# Side-chain swaps in a minibinder against an HsdR N-terminal domain-containing protein

The surface covered by this binder was a patch of strands and neighbouring loops on a Bacteroidota protein, annotated as containing the N-terminal domain of the type I restriction enzyme subunit HsdR. The patch offered aromatic and small nonpolar side chains, exposed backbone groups and several charged residues. An 87-residue helical minibinder lay across it, making contact mainly through its first, third and fourth helices.

Target sequence: MQELNLPPYPFKLRKRPNGSTEILDPVRNKYIILTPEEWVRQHFVHYLIKDCGLAAGRVAIEFSIEVNRMARRCDAVYFDQYGAPILIVECKRPSVKITQDTFDQIARYNLTLNVPYLAVTNGLEHYYCTLDHENKKYNFLKSLPKLE

Starting binder sequence: MSEEVIRNFEENLDDMDLPPRLKDLLVRLARESGGEPLLYGFAKGFDSGMDVDPVLERLRERKAAAGPEAQAIYDEFFAEVERLMAQ

Predicted structure:
Amino acid sequence: MQELNLPPYPFKLRKRPNGSTEILDPVRNKYIILTPEEWVRQHFVHYLIKDCGLAAGRVAIEFSIEVNRMARRCDAVYFDQYGAPILIVECKRPSVKITQDTFDQIARYNLTLNVPYLAVTNGLEHYYCTLDHENKKYNFLKSLPKLE
Amino acid sequence: MSEEVIRNFEENLDDMDLPPRLKDLLVRLARESGGEPLLYGFAKGFDSGMDVDPVLERLRERKAAAGPEAQAIYDEFFAEVERLMAQ
Repeated sequence: MQELNLPPYPFKLRKRPNGSTEILDPVRNKYIILTPEEWVRQHFVHYLIKDCGLAAGRVAIEFSIEVNRMARRCDAVYFDQYGAPILIVECKRPSVKITQDTFDQIARYNLTLNVPYLAVTNGLEHYYCTLDHENKKYNFLKSLPKLE
Repeated sequence: MSEEVIRNFEENLDDMDLPPRLKDLLVRLARESGGEPLLYGFAKGFDSGMDVDPVLERLRERKAAAGPEAQAIYDEFFAEVERLMAQ
């Protein structure tokens, strides 16, 4: 798999009889089919837990939230100690360039969820912002603040 | 409530090692009154051995605002949680 701009972690990989490779997801305690996007997701979630201090017990992966009676699947969600979602993570495979226009589209898509933080990554570049649901806008952050 | 959201919620609970009765009650609450992010936060915290009292307080607030059908399910839920935590 492609080298990412994230720390190397001791991932566990296995081969399936059909020749596909799987990666262990320790948050969900199961093997997931390894795709370029899953490679990014697993790296970034490990980064959040190991290097940003997020509690693994408050991370949800591939979690759907209902907005306007429609499902919205988030790549990962982090919950505060009160059970409220506080960070949404959106992952893209490394070949997807995250331009200003692409980021704006992702941020606007997530403004409806009333969650205060967003991280967007393709494994090579990582972007963070606050989401202001009431004013329908977002503001870039240089790094993810300490989350409770 | 969208059946897609409920199915995803149930699938996420199935990734945990939750007692079957607790899982059933969580799905029934989500179906009856929504709040699946808060319910998931409880389930994840419970499964991970984290302090869930703050989440339980938020769930008690949701019960107080819920209709009678959801309140009945909440009564079962809180009783089951109390039973499990006493063991």

All structures and outcomes here came from computation, and none was measured in an experiment. Each trial applied one or more swaps to the best design so far, called the current lead, and was compared with it.

## 1. P37A/V55Y

With P37A in helix 3 and V55Y in helix 4, the binder ranked about the same as the starting design. P37 had rested against target F63, I65 and P85, whereas alanine met target F79. Y55 kept valine's partners, target Y82 and G83, and helix 1 added contacts with target F63 and S64. The swaps could have been individually neutral or could have cancelled out. Neither was kept.

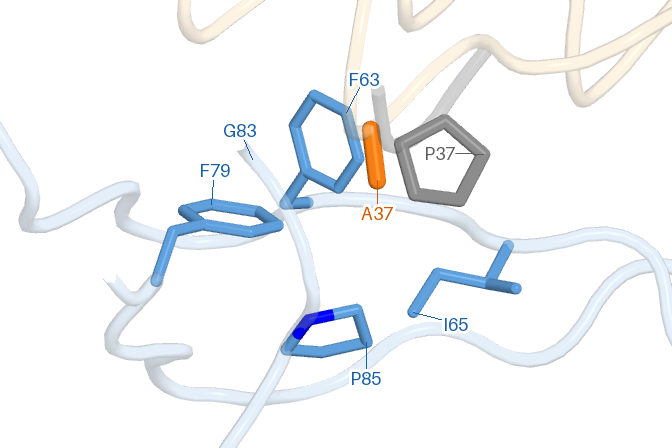
P37A, with the old side chain in gray, the new one in orange, and target F63, I65, F79, G83 and P85 in blue. In every panel, a dashed line is a polar contact in that particular model; the text follows the consensus of the predictions, so the two can differ.

## 2. S48P/R58H

The S48P/R58H variant was predicted to bind far more weakly. Binder S48 had only grazed target G57, and binder R58 had lightly touched target Y82 and A84. The variant could not be placed reliably on the target. Proline may have distorted helix 3, or histidine may have lacked arginine's reach in helix 4, but the effects could not be separated.

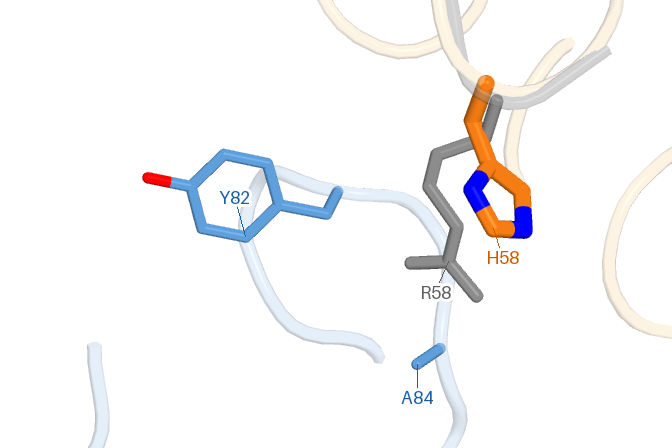
R58H near target Y82 and A84, with the variant superimposed on the earlier design's pose.

## 3. V5K/Y40V

Combining V5K with Y40V also ranked far worse. In helix 1, V5 had lain against target E66 and A71, while Y40 in helix 3 had covered target A60, F63 and F79. No dependable binding arrangement emerged. Removing a ring from that nonpolar cluster was a plausible cause, as was putting a long, charged side chain in valine's place.

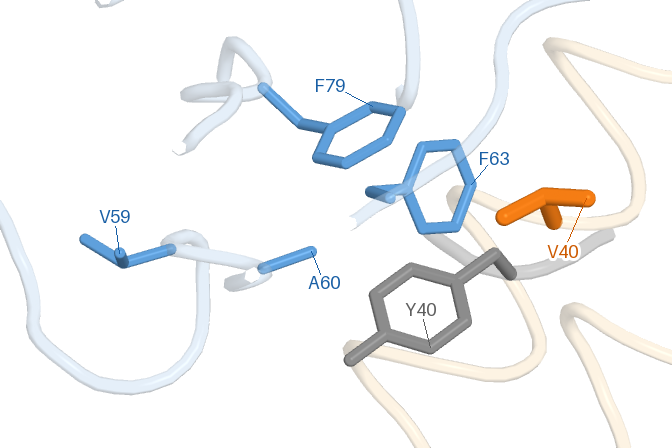
Y40V beside target V59, A60, F63 and F79.

## 4. V55I

V55I left the predicted binding essentially unchanged. Isoleucine sat against target Y82 and G83 just as valine had, so its extra carbon apparently found nothing useful to cover. The starting design remained the current lead.

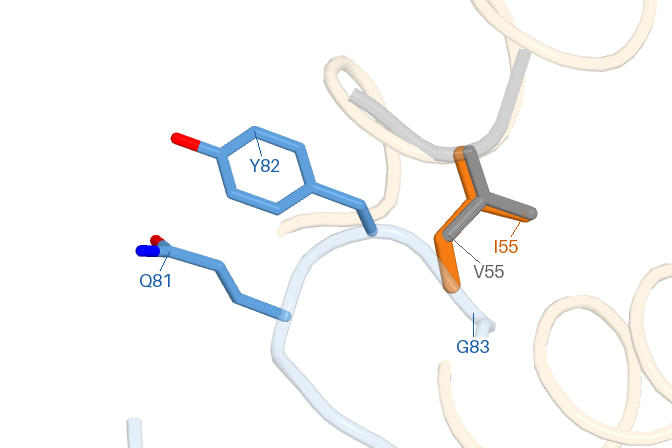
V55I next to target Q81, Y82 and G83.

## 5. N8F

The N8F variant was expected to be a weaker binder. N8, in helix 1, had hydrogen-bonded to the backbone of target E62 and S64 and to the S64 side chain. Phenylalanine leaned on target E62, F63 and S64, but its ring could form none of those bonds. Binder V5 also lost target A71, and binder D15 its packing on target R28 and K30. Added nonpolar bulk seemed a poor trade for a well-placed amide.

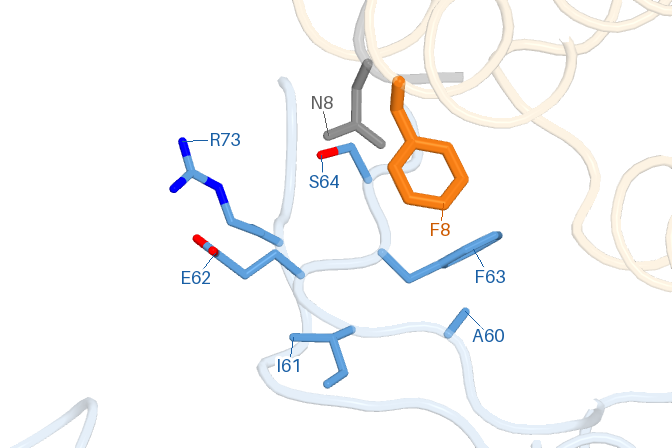
N8F among target A60, I61, E62, F63, S64 and R73.

## 6. E4Q

E4Q ranked worse than the current lead. Both side chains touched target A71, but binder S2 lost its backbone hydrogen bond to target E66. A negative charge near the start of a helix often stabilizes it, so glutamate may have helped hold this end of the binder in position.

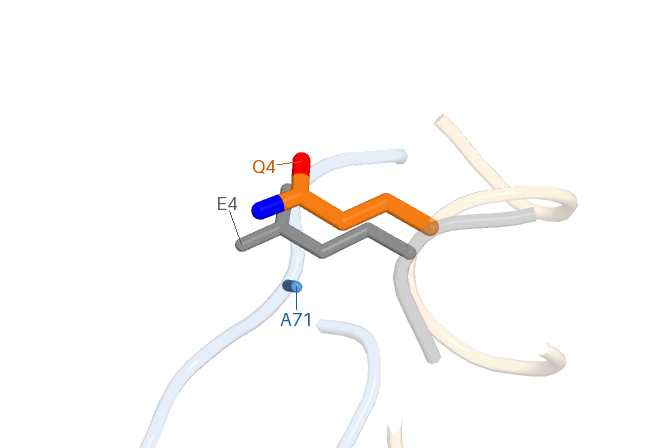
E4Q alongside target A71.

## 7. P37A

On its own, P37A was predicted to bind more tightly, and it became the current lead. Of proline's three partners, target F63, I65 and P85, alanine retained only P85, while binder N8 gained contact with target F63. The smaller residue may have let the helices settle more comfortably. In hindsight, V55Y may have offset this benefit in trial 1.

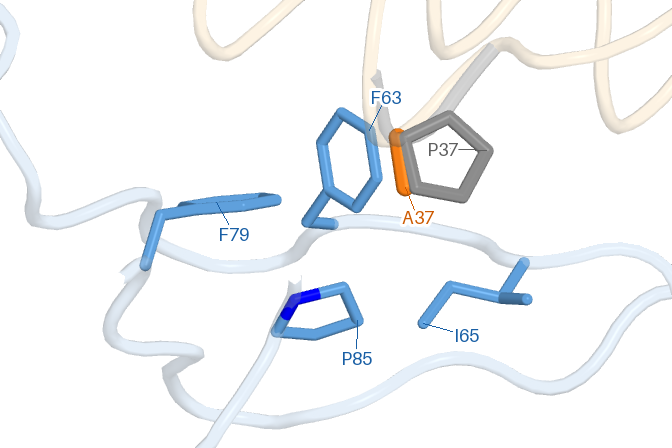
P37A with target F63, I65, F79 and P85.

## 8. K44E

The charge reversal K44E gave what was expected to be a far weaker binder. From helix 3, K44 had hydrogen-bonded to the backbone of target V27 and lain against target G57. The variant had no reliable modelled position. Lysine can donate a hydrogen bond to a backbone carbonyl and charged glutamate cannot, which probably contributed.

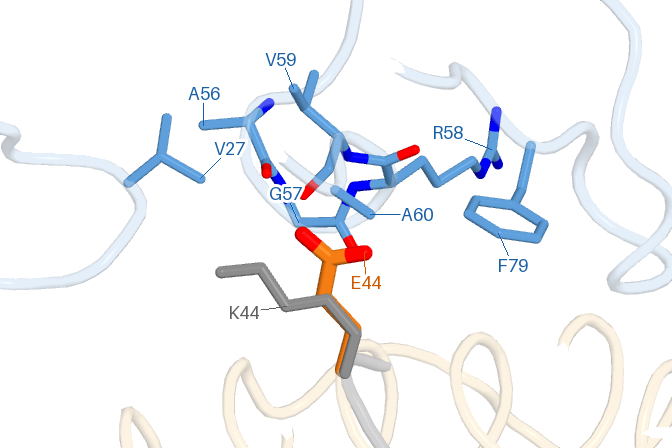
K44E near target V27, A56 through A60, and F79, with the variant overlaid on the earlier design's pose.

## 9. K44Q

K44Q ranked worse as well, though less severely. Glutamine gave up the bond to target V27, bonded to the backbone of target G57 instead, and packed against target G57 and R58. Binder M50 lost target G57, and new contacts from binder V5 and E36 did not compensate. Together, the two swaps at position 44 suggested that the site favored a long, positively charged donor.

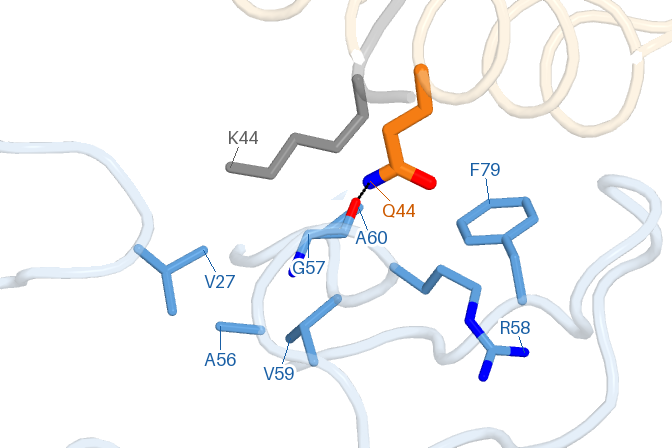
K44Q with target V27, A56 through A60, and F79.

## 10. E4F

Predicted binding was far weaker after E4F. Glutamate had made only a modest contact with target A71, yet the variant could not be positioned with confidence. That contact did not explain so large a drop. Both replacements at position 4 removed the negative charge, and this one also added an awkwardly bulky ring.

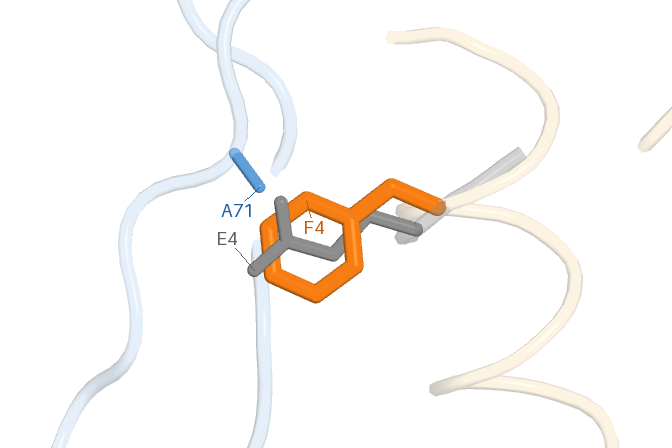
E4F near target A71, with the variant placed on the earlier design's pose.

## 11. Y40F/P54T

The Y40F/P54T pair ranked worse. F40 still covered target A60, F63 and F79, and T54 touched target Y82 as proline had. Elsewhere, binder E4, D15 and L38 lost packing contacts while V5, F9 and E36 gained some. Either the tyrosine hydroxyl or proline's rigidity in helix 4 may have mattered, but the contacts did not settle which.

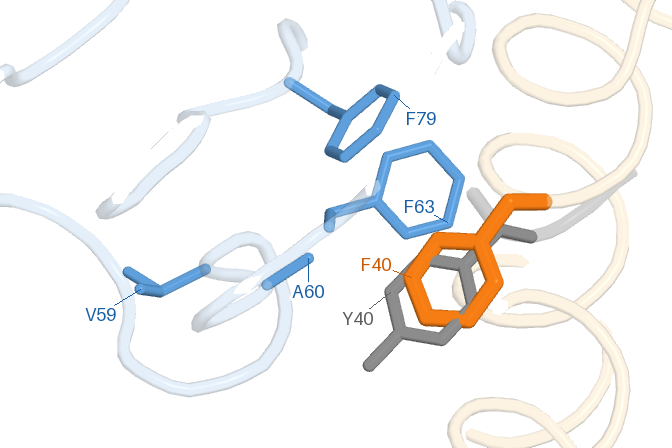
Y40F against target V59, A60, F63 and F79.

## 12. L38I

L38I was predicted to bind far more tightly and joined P37A in the current lead. Like leucine, isoleucine reached from helix 3 to target G83. Binder F9 gained contact with target F63, and binder E36 with target I65. Both contacts had also appeared in trial 11, so they could not explain the gain by themselves. Branching closer to the backbone may have improved the fit against the target's glycine-containing loop.

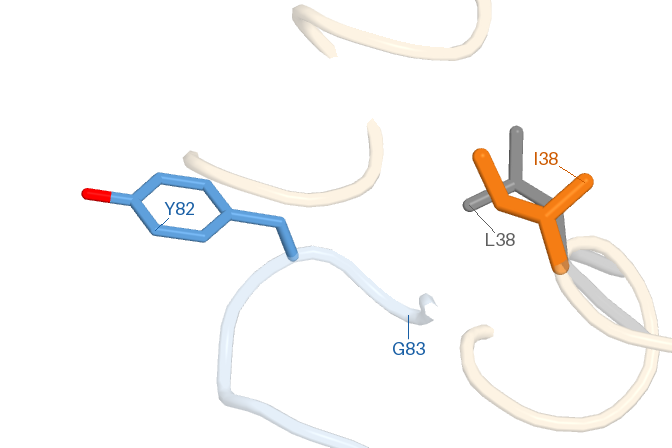
L38I beside target Y82 and G83.

## 13. M50A

Shortening the side chain through M50A ranked far worse. From the loop between helices 3 and 4, methionine had stretched across target G57 and R58, whereas alanine merely brushed target Q81. Binder K44 lost its bond to target V27, binder F9 left target F63, and binder R58 left target Y82. The long, flexible methionine appeared to brace the wider interface.

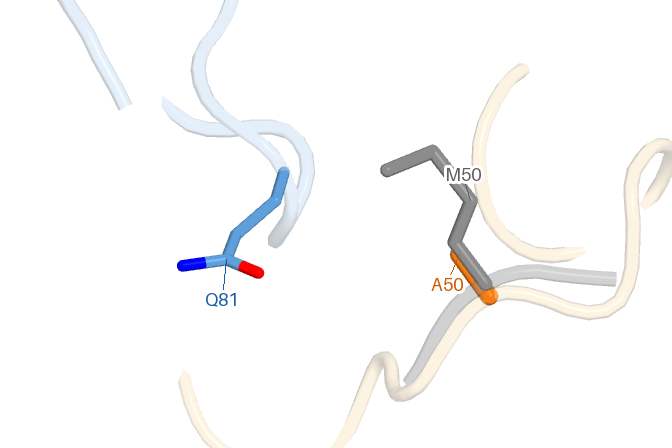
M50A near target Q81, with the old binder superimposed on the new pose.

## 14. R58L

The R58L variant was expected to be a far weaker binder. In the current lead, binder R58 packed against target Y82, and leucine did too. However, binder D15 lost its packing on target K30, and binder I38 lost target G83. Arginine's length and charge may have suited the tyrosine ring or steadied the binder, which would also fit the histidine result in trial 2.

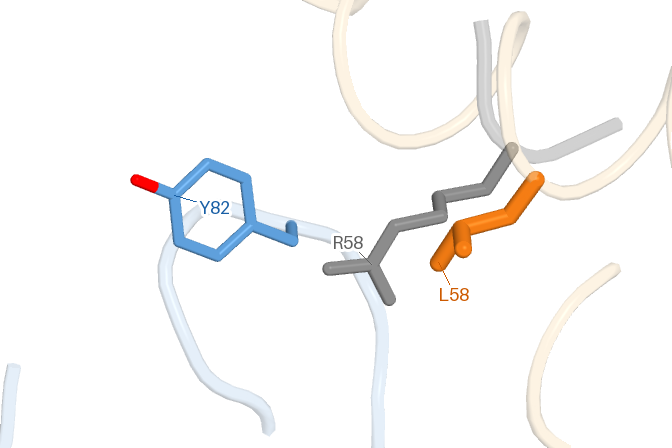
R58L against target Y82.

## 15. N8G/D15N

Two swaps in helix 1, N8G/D15N, were together predicted to bind far more weakly. Glycine lost asparagine's bonds to the backbone of target E62 and S64. D15 had packed against target R28 and K30 and formed a salt bridge with K30, which neutral N15 scarcely reached. Binder M1 and S2 also let go of target E66. A new salt bridge from binder E11 to target R73 was evidently not enough, although the cost of each swap remained unknown.

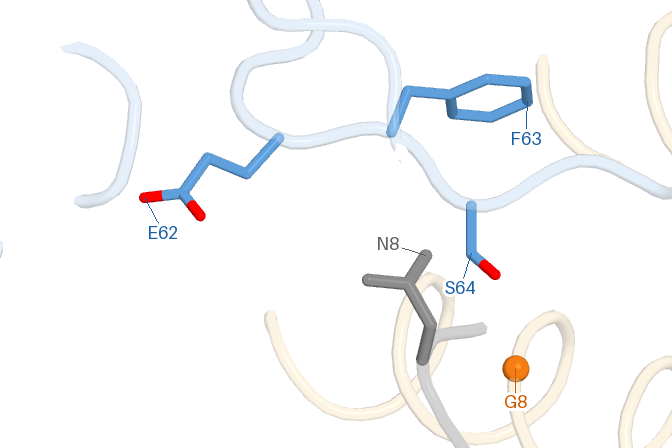
N8G next to target E62, F63 and S64.

## 16. N8W/A37Y

Introducing two large rings with N8W/A37Y ranked far worse. W8 touched target S64 but lost the backbone hydrogen bonds, as the other replacements for N8 had. Y37 exchanged alanine's contact with target P85 for target F63 and I65, and binder F9 lost F63. Crowding, the missing bonds or both could have been responsible.

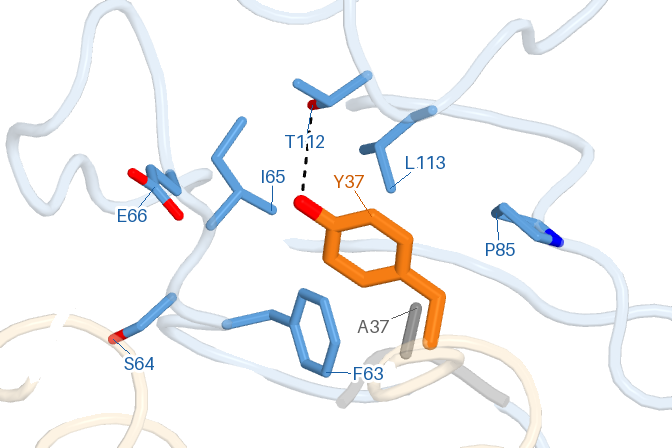
A37Y among target F63 through E66, P85, T112 and L113.

## 17. E36N/G41A

With E36N/G41A in helix 3, the design was expected to be a far stronger binder, and both swaps were kept. E36 had packed against target F63 and I65 and bonded to the backbone of target E66, whereas N36 bonded to the backbone of target S64. G41 had hardly reached target F79, but alanine's methyl group met both F79 and G83. Binder F9 lost target F63. Filling a small gap, stabilizing the helix with alanine and moving the hydrogen bond were all plausible contributions, and neither swap was tested alone.

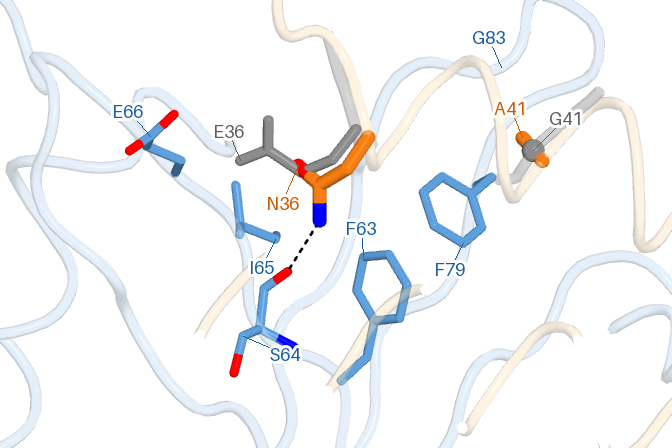
E36N and G41A with target F63 through E66, F79 and G83.

## What the predictions favored

The best design carried E36N/P37A/L38I/G41A, all in helix 3. It ranked far better than the starting design, and its interface was predicted with confidence.

Final binder sequence: MSEEVIRNFEENLDDMDLPPRLKDLLVRLARESGGNAILYAFAKGFDSGMDVDPVLERLRERKAAAGPEAQAIYDEFFAEVERLMAQ

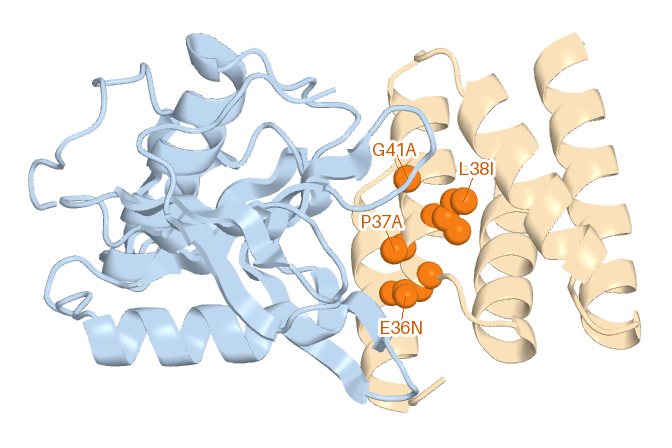
The whole final complex, with the target in pale blue, the binder in pale orange, and side chains that differ from the start as orange spheres.

The predictions favored a close nonpolar fit between helix 3 and the target: a small alanine at binder position 37 near target P85, and isoleucine at 38 against target G83. Alanine at 41, against target F79 and G83, was favored in combination with asparagine at 36. Binder Y40 covered target A60, F63 and F79, although its role was never isolated.

Around this core, the modelled interface called for polar anchors. These were an amide at binder position 8 for the backbone of target E62 and S64, and lysine at 44 for the backbone of target V27. Binder D15 supplied a salt bridge to target K30 but was changed only as part of a pair. Long side chains were preferred at binder positions 50 and 58, with methionine against target G57 and R58, and arginine against target Y82. Position 55 accepted valine or isoleucine.

The predictions argued against replacing N8 with a ring, shortening M50, or removing the charges of binder E4, K44 and R58. No variant that introduced an aromatic side chain ranked better, and every improvement came from modest changes of shape or chemistry in helix 3.